Side-chain edits in a nanobody designed against Desulfovibrio phosphoglycerate mutase

The target was phosphoglycerate mutase from Desulfovibrio, with the sequence: MTHTEFGLIRHGLTPWNIEKRIQGQTNISLSDTGIAQATDWGSALAAQDWSRILCSDLNRAMQTATIINERLGSLPMSTDNRLREQHWGKWEGYKLVQLGETEQEEMERQKAAGWGFTPAGGESRLNVLHRTLNALRDCAERHPGERILVVTHLGCMKAVADHLTELRTGQPAQVKDPELTGSYHIHHIRCVQGDLSDIVLNVPL

The starting nanobody, numbered sequentially like the target, was: QVQLVESGGGLVQPGRSLRLSCAASGYIISYFIMAWYRQAPGKQRELVASITSSGVTDYADSVKGRFTISRDNGKNTVYLQMNSLKPEDTAVYYCNVLDRNYWGQGTQVTVSS

Computed backbone of the complex, before any changes:
């Protein structure tokens, strides 16, 4: 039975990551540190057998993918806007600390919403899940039997991981946040005839 | 064998209502995220509404306030209540089990004078 394998990684560091600002779909580019990270990841990933790259069309993801691909030998690369970070609407550009001080009641309401989390003017977390899964499935249908590197955003990775892990175990995933852990990871997902499963989380890069 | 059977479509005038049903057999859907998609002629299939196992819902902007997704786990069925229908809602409507990528055959909804 033919299966496609995905390795999901996050883009490199941006200035807004350093400042702890919500980026969402605001199109911030990589910092110098982020460029260096992507170079190192390209070297690490070159030891594996990748056939193509799929990435978000946001600058930080495209830059990361392009830099990695220089080390992978210029594989076929495509973008998909369904792999963008969650749209955070009116909260984009604010530091989380600022929102905790000025928007406390709304933040608490949104945290309690779970999959319904939807910043004003933005999109729901449930919608992020749908579009991310559809992008991966469409890619697998076009490229059966391939091993595909996916450069996306933490929100997409967490949505997919939480969903698939909740199905299997009844509990949400423990996707490691590089801003909290200081380390970056790749997450592996298998697709067989449109069924996404066999997720392996938090594999060190 | 798993089957999803959509029903309740038809030809209606603008401003009227329809209720779509999606009955599942061979598979218990209570644990899964269920969705309604639609595809108009010459357009890509689009997500209309979804509902989680715990009842959290989400809707496309074009149908918010007019459409309501619900589930009856005892009947293994998902519904889409479509109010204030517009010609732009004309499409084939499909039921989907997100987790397994199972799809029904679809039911036609036509909104026309």

Every structure and binding outcome described here was predicted by computation rather than measured.

The first design introduced V56M into CDR2 of the starting nanobody, which served as the initial reference. Val56 had rested against the target's Trp115. Predicted binding was far weaker than for the reference. No reliable complex emerged, which suggested that a long, flexible methionine could not reproduce the compact fit of valine against the indole ring.

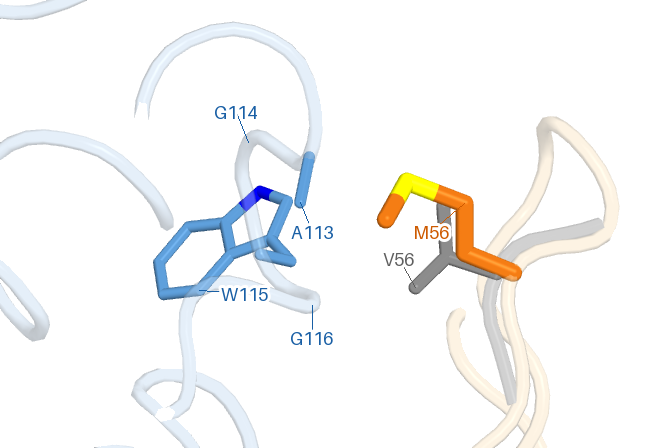
V56M laid onto the reference pose near target Trp115, with the old side chain gray, the new one orange and target residues blue. These views use one predicted model apiece and draw its polar contacts as dashes; the text goes by what most predictions agree on, which may be fewer bonds.

L98Q altered CDR3, where Leu98 had packed against the target's helical Leu129, His130 and Leu133 and hydrogen bonded through its backbone to Arg137. The variant showed a large loss of predicted affinity. Its placement was uncertain, perhaps because a polar amide was a poor substitute for a branched hydrocarbon beside two leucines.

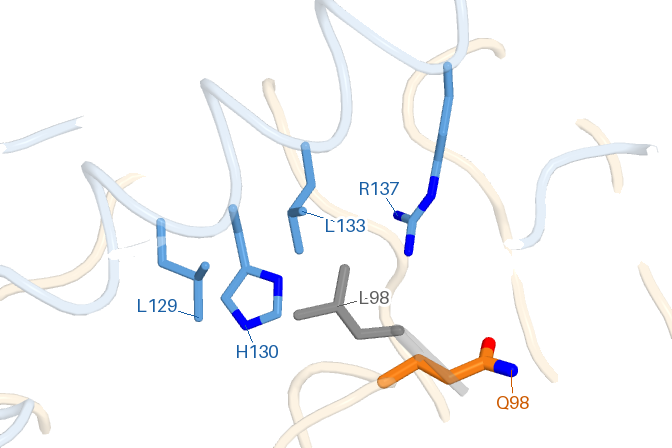
L98Q with target Leu129, His130, Leu133 and Arg137.

T57Y replaced a CDR2 threonine that only grazed the target's Leu126. With tyrosine installed, the nanobody was predicted to be a better binder, and it became the reference. Tyr57 made equally little contact, but the surrounding interface shifted. Binder Ser50 gained packing against Leu126, Asp58 moved its packing from Leu126 to target Ser124, and Ile33 lost contact with target His163. The benefit may therefore have been indirect, arising from how CDR2 was seated.

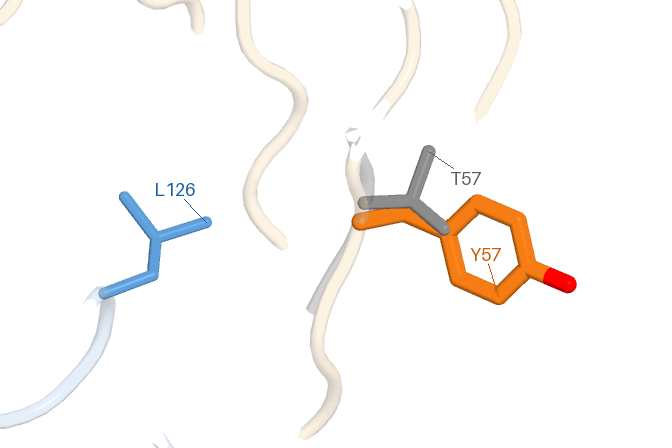
T57Y beside target Leu126.

On this Tyr57 background, S50H changed a CDR2 serine that lay against the target's Leu126 and His130 and hydrogen bonded to the latter. The edit was strongly unfavorable for predicted binding. The variant had no dependable binding pose, and an imidazole was probably too bulky for the space serine had occupied.

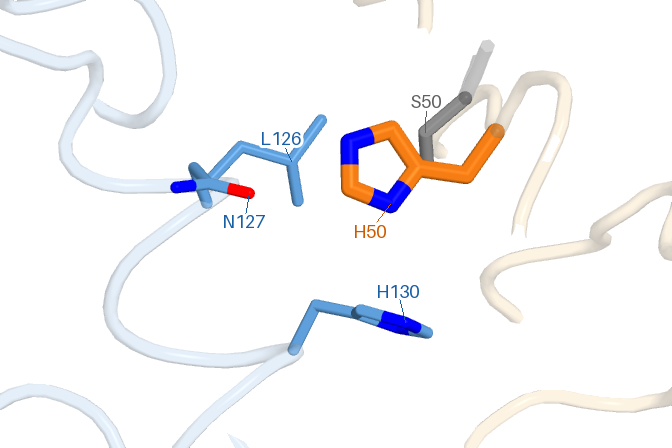
S50H with target Leu126, Asn127 and His130.

D58S shortened Asp58 of CDR2, which both touched and hydrogen bonded to Ser124 in a target loop. The computed verdict was an impairment of binding. Ser58 kept the hydrogen bond and packed against target Leu126 instead. These contacts did not clearly explain the decline, although a small polar side chain may have offered the leucine little useful surface.

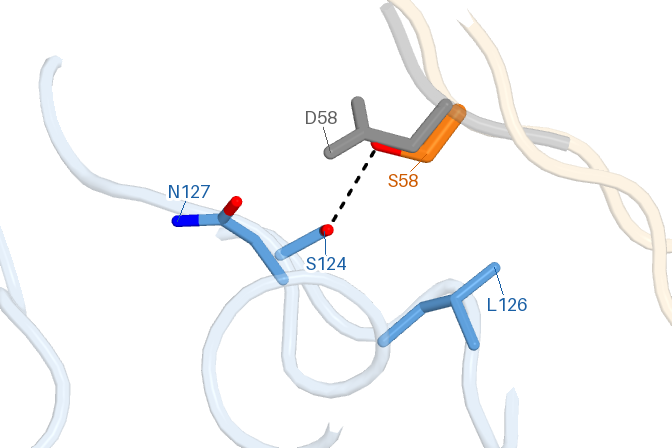
D58S with target Ser124, Leu126 and Asn127.

L98M returned to the CDR3 leucine that met the target's Leu129, His130 and Leu133, with its backbone bonded to Arg137. Modelled binding strength fell far below that of the reference, and no convincing pose was found. Since methionine is also nonpolar, hydrophobicity alone seemed insufficient. Both it and glutamine lack the branched shape that presumably fitted leucine to this helix.

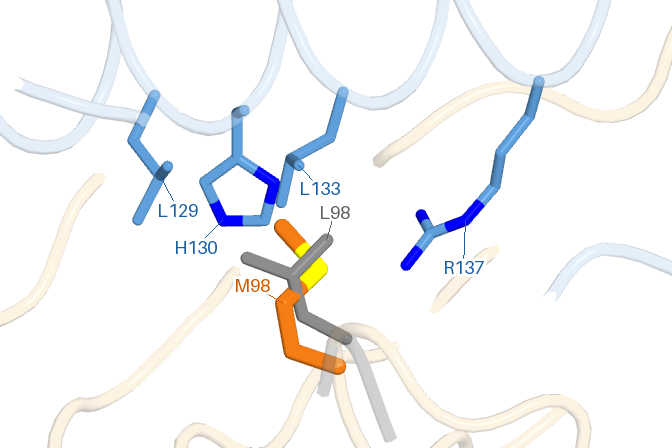
L98M with target Leu129, His130, Leu133 and Arg137.

S50T added a methyl group to the binder serine that contacted the target's Leu126 and hydrogen bonded to His130. This variant gave a steep drop in predicted affinity and could not be positioned with confidence. Threonine retains a hydroxyl, so this result and that for histidine pointed to a tight site with little room for anything larger than serine.

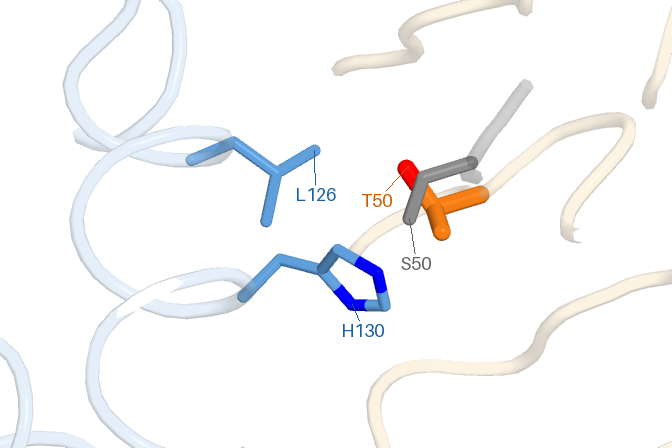
S50T with target Leu126 and His130.

R100N replaced the CDR3 arginine that formed a salt bridge with Asp195 on a target strand. With asparagine in place, the nanobody was expected to be a much poorer binder. No trustworthy complex was obtained. Shorter and uncharged, asparagine could not form that ion pair, which may have helped anchor the loop.

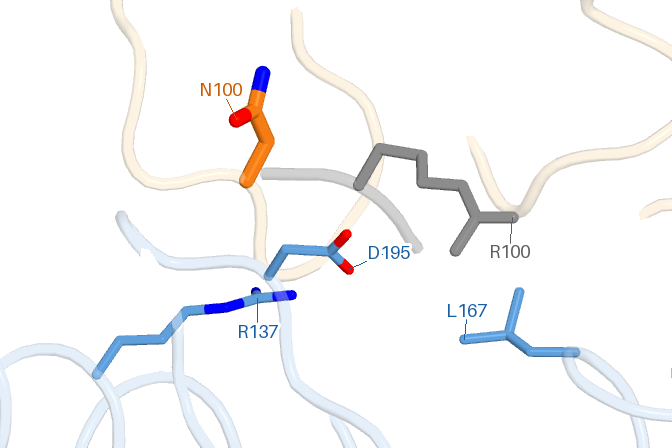
R100N laid onto the reference pose, with target Arg137, Leu167 and Asp195.

D99R reversed the charge of the neighboring CDR3 residue, Asp99, which lay against the target's His163 and Leu167. The edit was highly unfavorable for computed binding and left the pose unresolved. A long cationic side chain may have crowded the site or been repelled by the target's nearby Arg137.

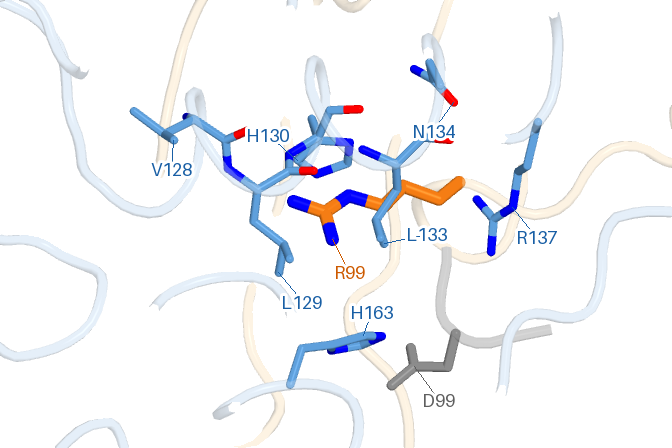
D99R laid onto the reference pose, with target residues including Leu133, Arg137 and His163.

N101K lengthened Asn101 of CDR3, which packed against the target's Arg137 and Gly194. The predicted result was a severe impairment, with no well-defined binding arrangement. Lysine may have been too long for this position, and its positive charge would have been an additional liability beside an arginine.

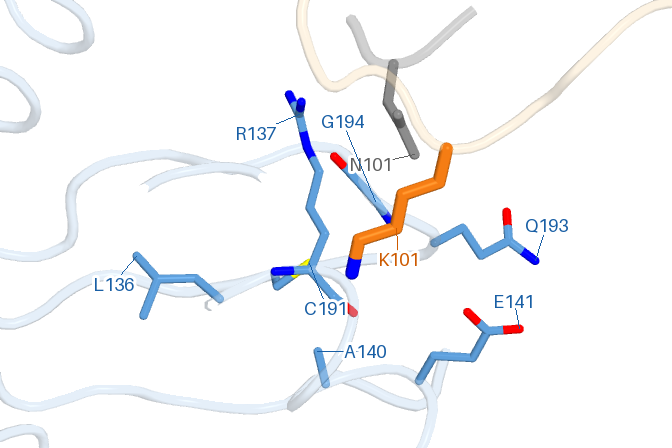
N101K laid onto the reference pose, with target residues including Arg137, Glu141 and Gly194.

I33T altered CDR1, where Ile33 packed against the target's Leu126. Binding appeared far weaker in the model than for the reference, and the variant found no settled position. Threonine keeps the branching of isoleucine but is smaller and polar, so it probably removed hydrophobic surface that covered the target leucine.

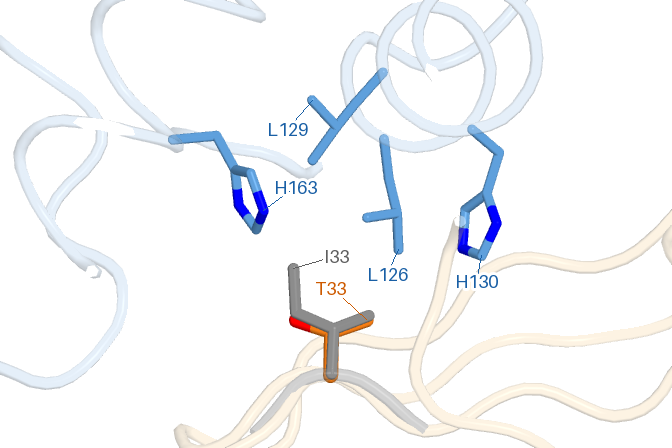
I33T laid onto the reference pose, with target Leu126, Leu129, His130 and His163.

V56T exchanged a methyl group for a hydroxyl on the CDR2 valine that rested against the target's Trp115. The variant lost much of its predicted affinity and yielded no reliable pose. Because threonine is nearly the same shape as valine, polarity was the likely cause. Together with the methionine result, this suggested that the tryptophan favored a partner both compact and nonpolar.

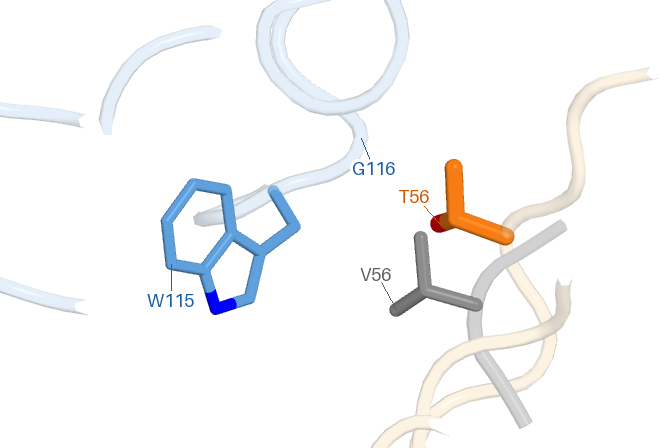
V56T with target Trp115 and Gly116.

D58V placed a branched hydrocarbon at CDR2 position 58, where aspartate touched and hydrogen bonded to the target's Ser124. With valine installed, the nanobody was predicted to be a stronger binder, and this design, carrying T57Y/D58V, became the reference. Val58 gave up the hydrogen bond and packed against target Leu126. Serine had also reached that leucine and had removed the same charge, so the gain more plausibly reflected the nonpolar surface that valine supplied.

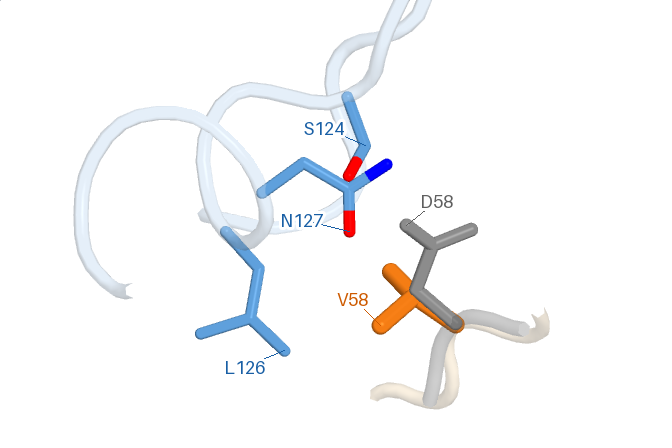
D58V with target Ser124, Leu126 and Asn127.

N101W put an indole in place of the CDR3 asparagine that lay against the target's Arg137 and Gly194. The edit was markedly unfavorable for predicted binding. Trp101 kept both contacts and also reached target Asn134, so the contacts alone did not account for the loss. As with lysine, the larger side chain may have disturbed the seating of CDR3.

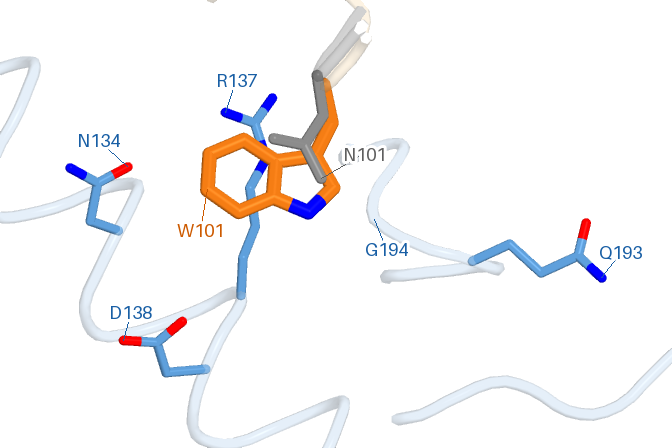
N101W with target residues including Asn134, Arg137 and Gly194.

M34L changed a CDR1 methionine that made no consistent contact with the target. The computed verdict was an improvement in binding, and the edit was carried forward. Leu34 likewise stayed clear of the target, leaving the gain unexplained by contacts. This position usually faces the nanobody core, so leucine may have helped support the loop bearing Phe32 and Ile33.

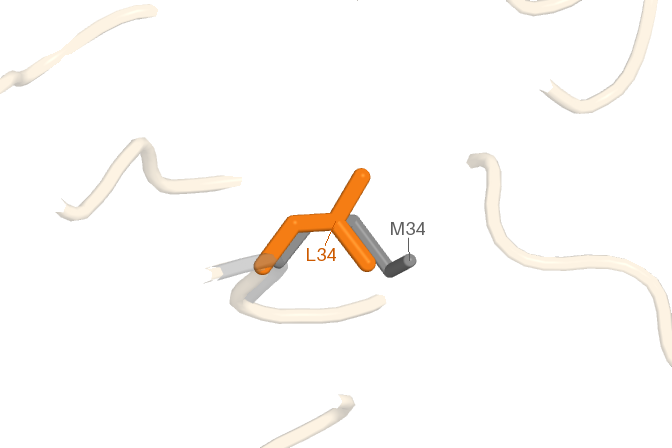
M34L, with no target residue close enough to be drawn.

The best design overall was thus M34L/T57Y/D58V. It had a confidently modelled interface and was predicted to bind far better than the starting nanobody.

Its sequence was: QVQLVESGGGLVQPGRSLRLSCAASGYIISYFILAWYRQAPGKQRELVASITSSGVYVYADSVKGRFTISRDNGKNTVYLQMNSLKPEDTAVYYCNVLDRNYWGQGTQVTVSS

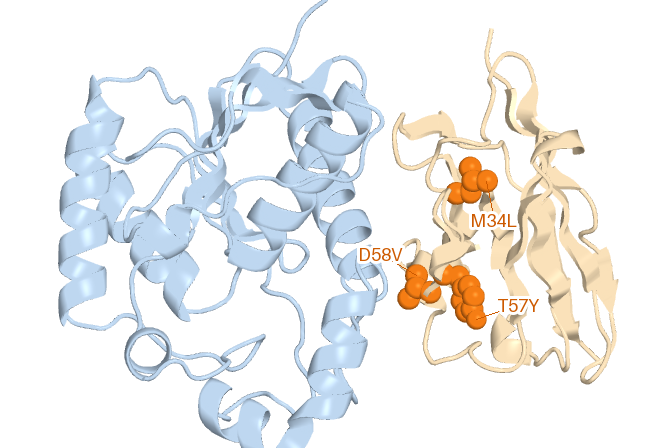
The whole final complex, with the target pale blue, the binder pale orange and the side chains that differ from the start as orange spheres.

Taken together, the predictions favored a close, largely nonpolar fit around the target helix bearing Leu126 and His130. Binder Ile33, Ser50, Thr52 and Val58 converged on Leu126, with hydrophobic side chains preferred at 33 and 58 and a very small one at 50, where serine also hydrogen bonded to His130. Branched aliphatic residues suited the other patches, with Leu98 against target Leu129, His130 and Leu133, and Val56 against target Trp115. In CDR3, the models favored a long, positive Arg100 for target Asp195, and short side chains without positive charge at 99 and 101, facing His163 and Arg137 respectively. Tyr57 and Leu34 were favored despite little or no direct contact.

Other binder contacts were never varied, so their requirements remained unknown. Besides Thr52, these were Phe32 against target Leu167, framework Leu47 against Asn127 and His130, and framework Tyr37, which hydrogen bonded to His130 and Asn134. Among the positions explored, the predictions argued against polar replacements at 33, 56, 58 and 98, methionine at 56 or 98, added bulk at 50 or 101, a charge reversal at 99, and loss of the salt bridge at 100.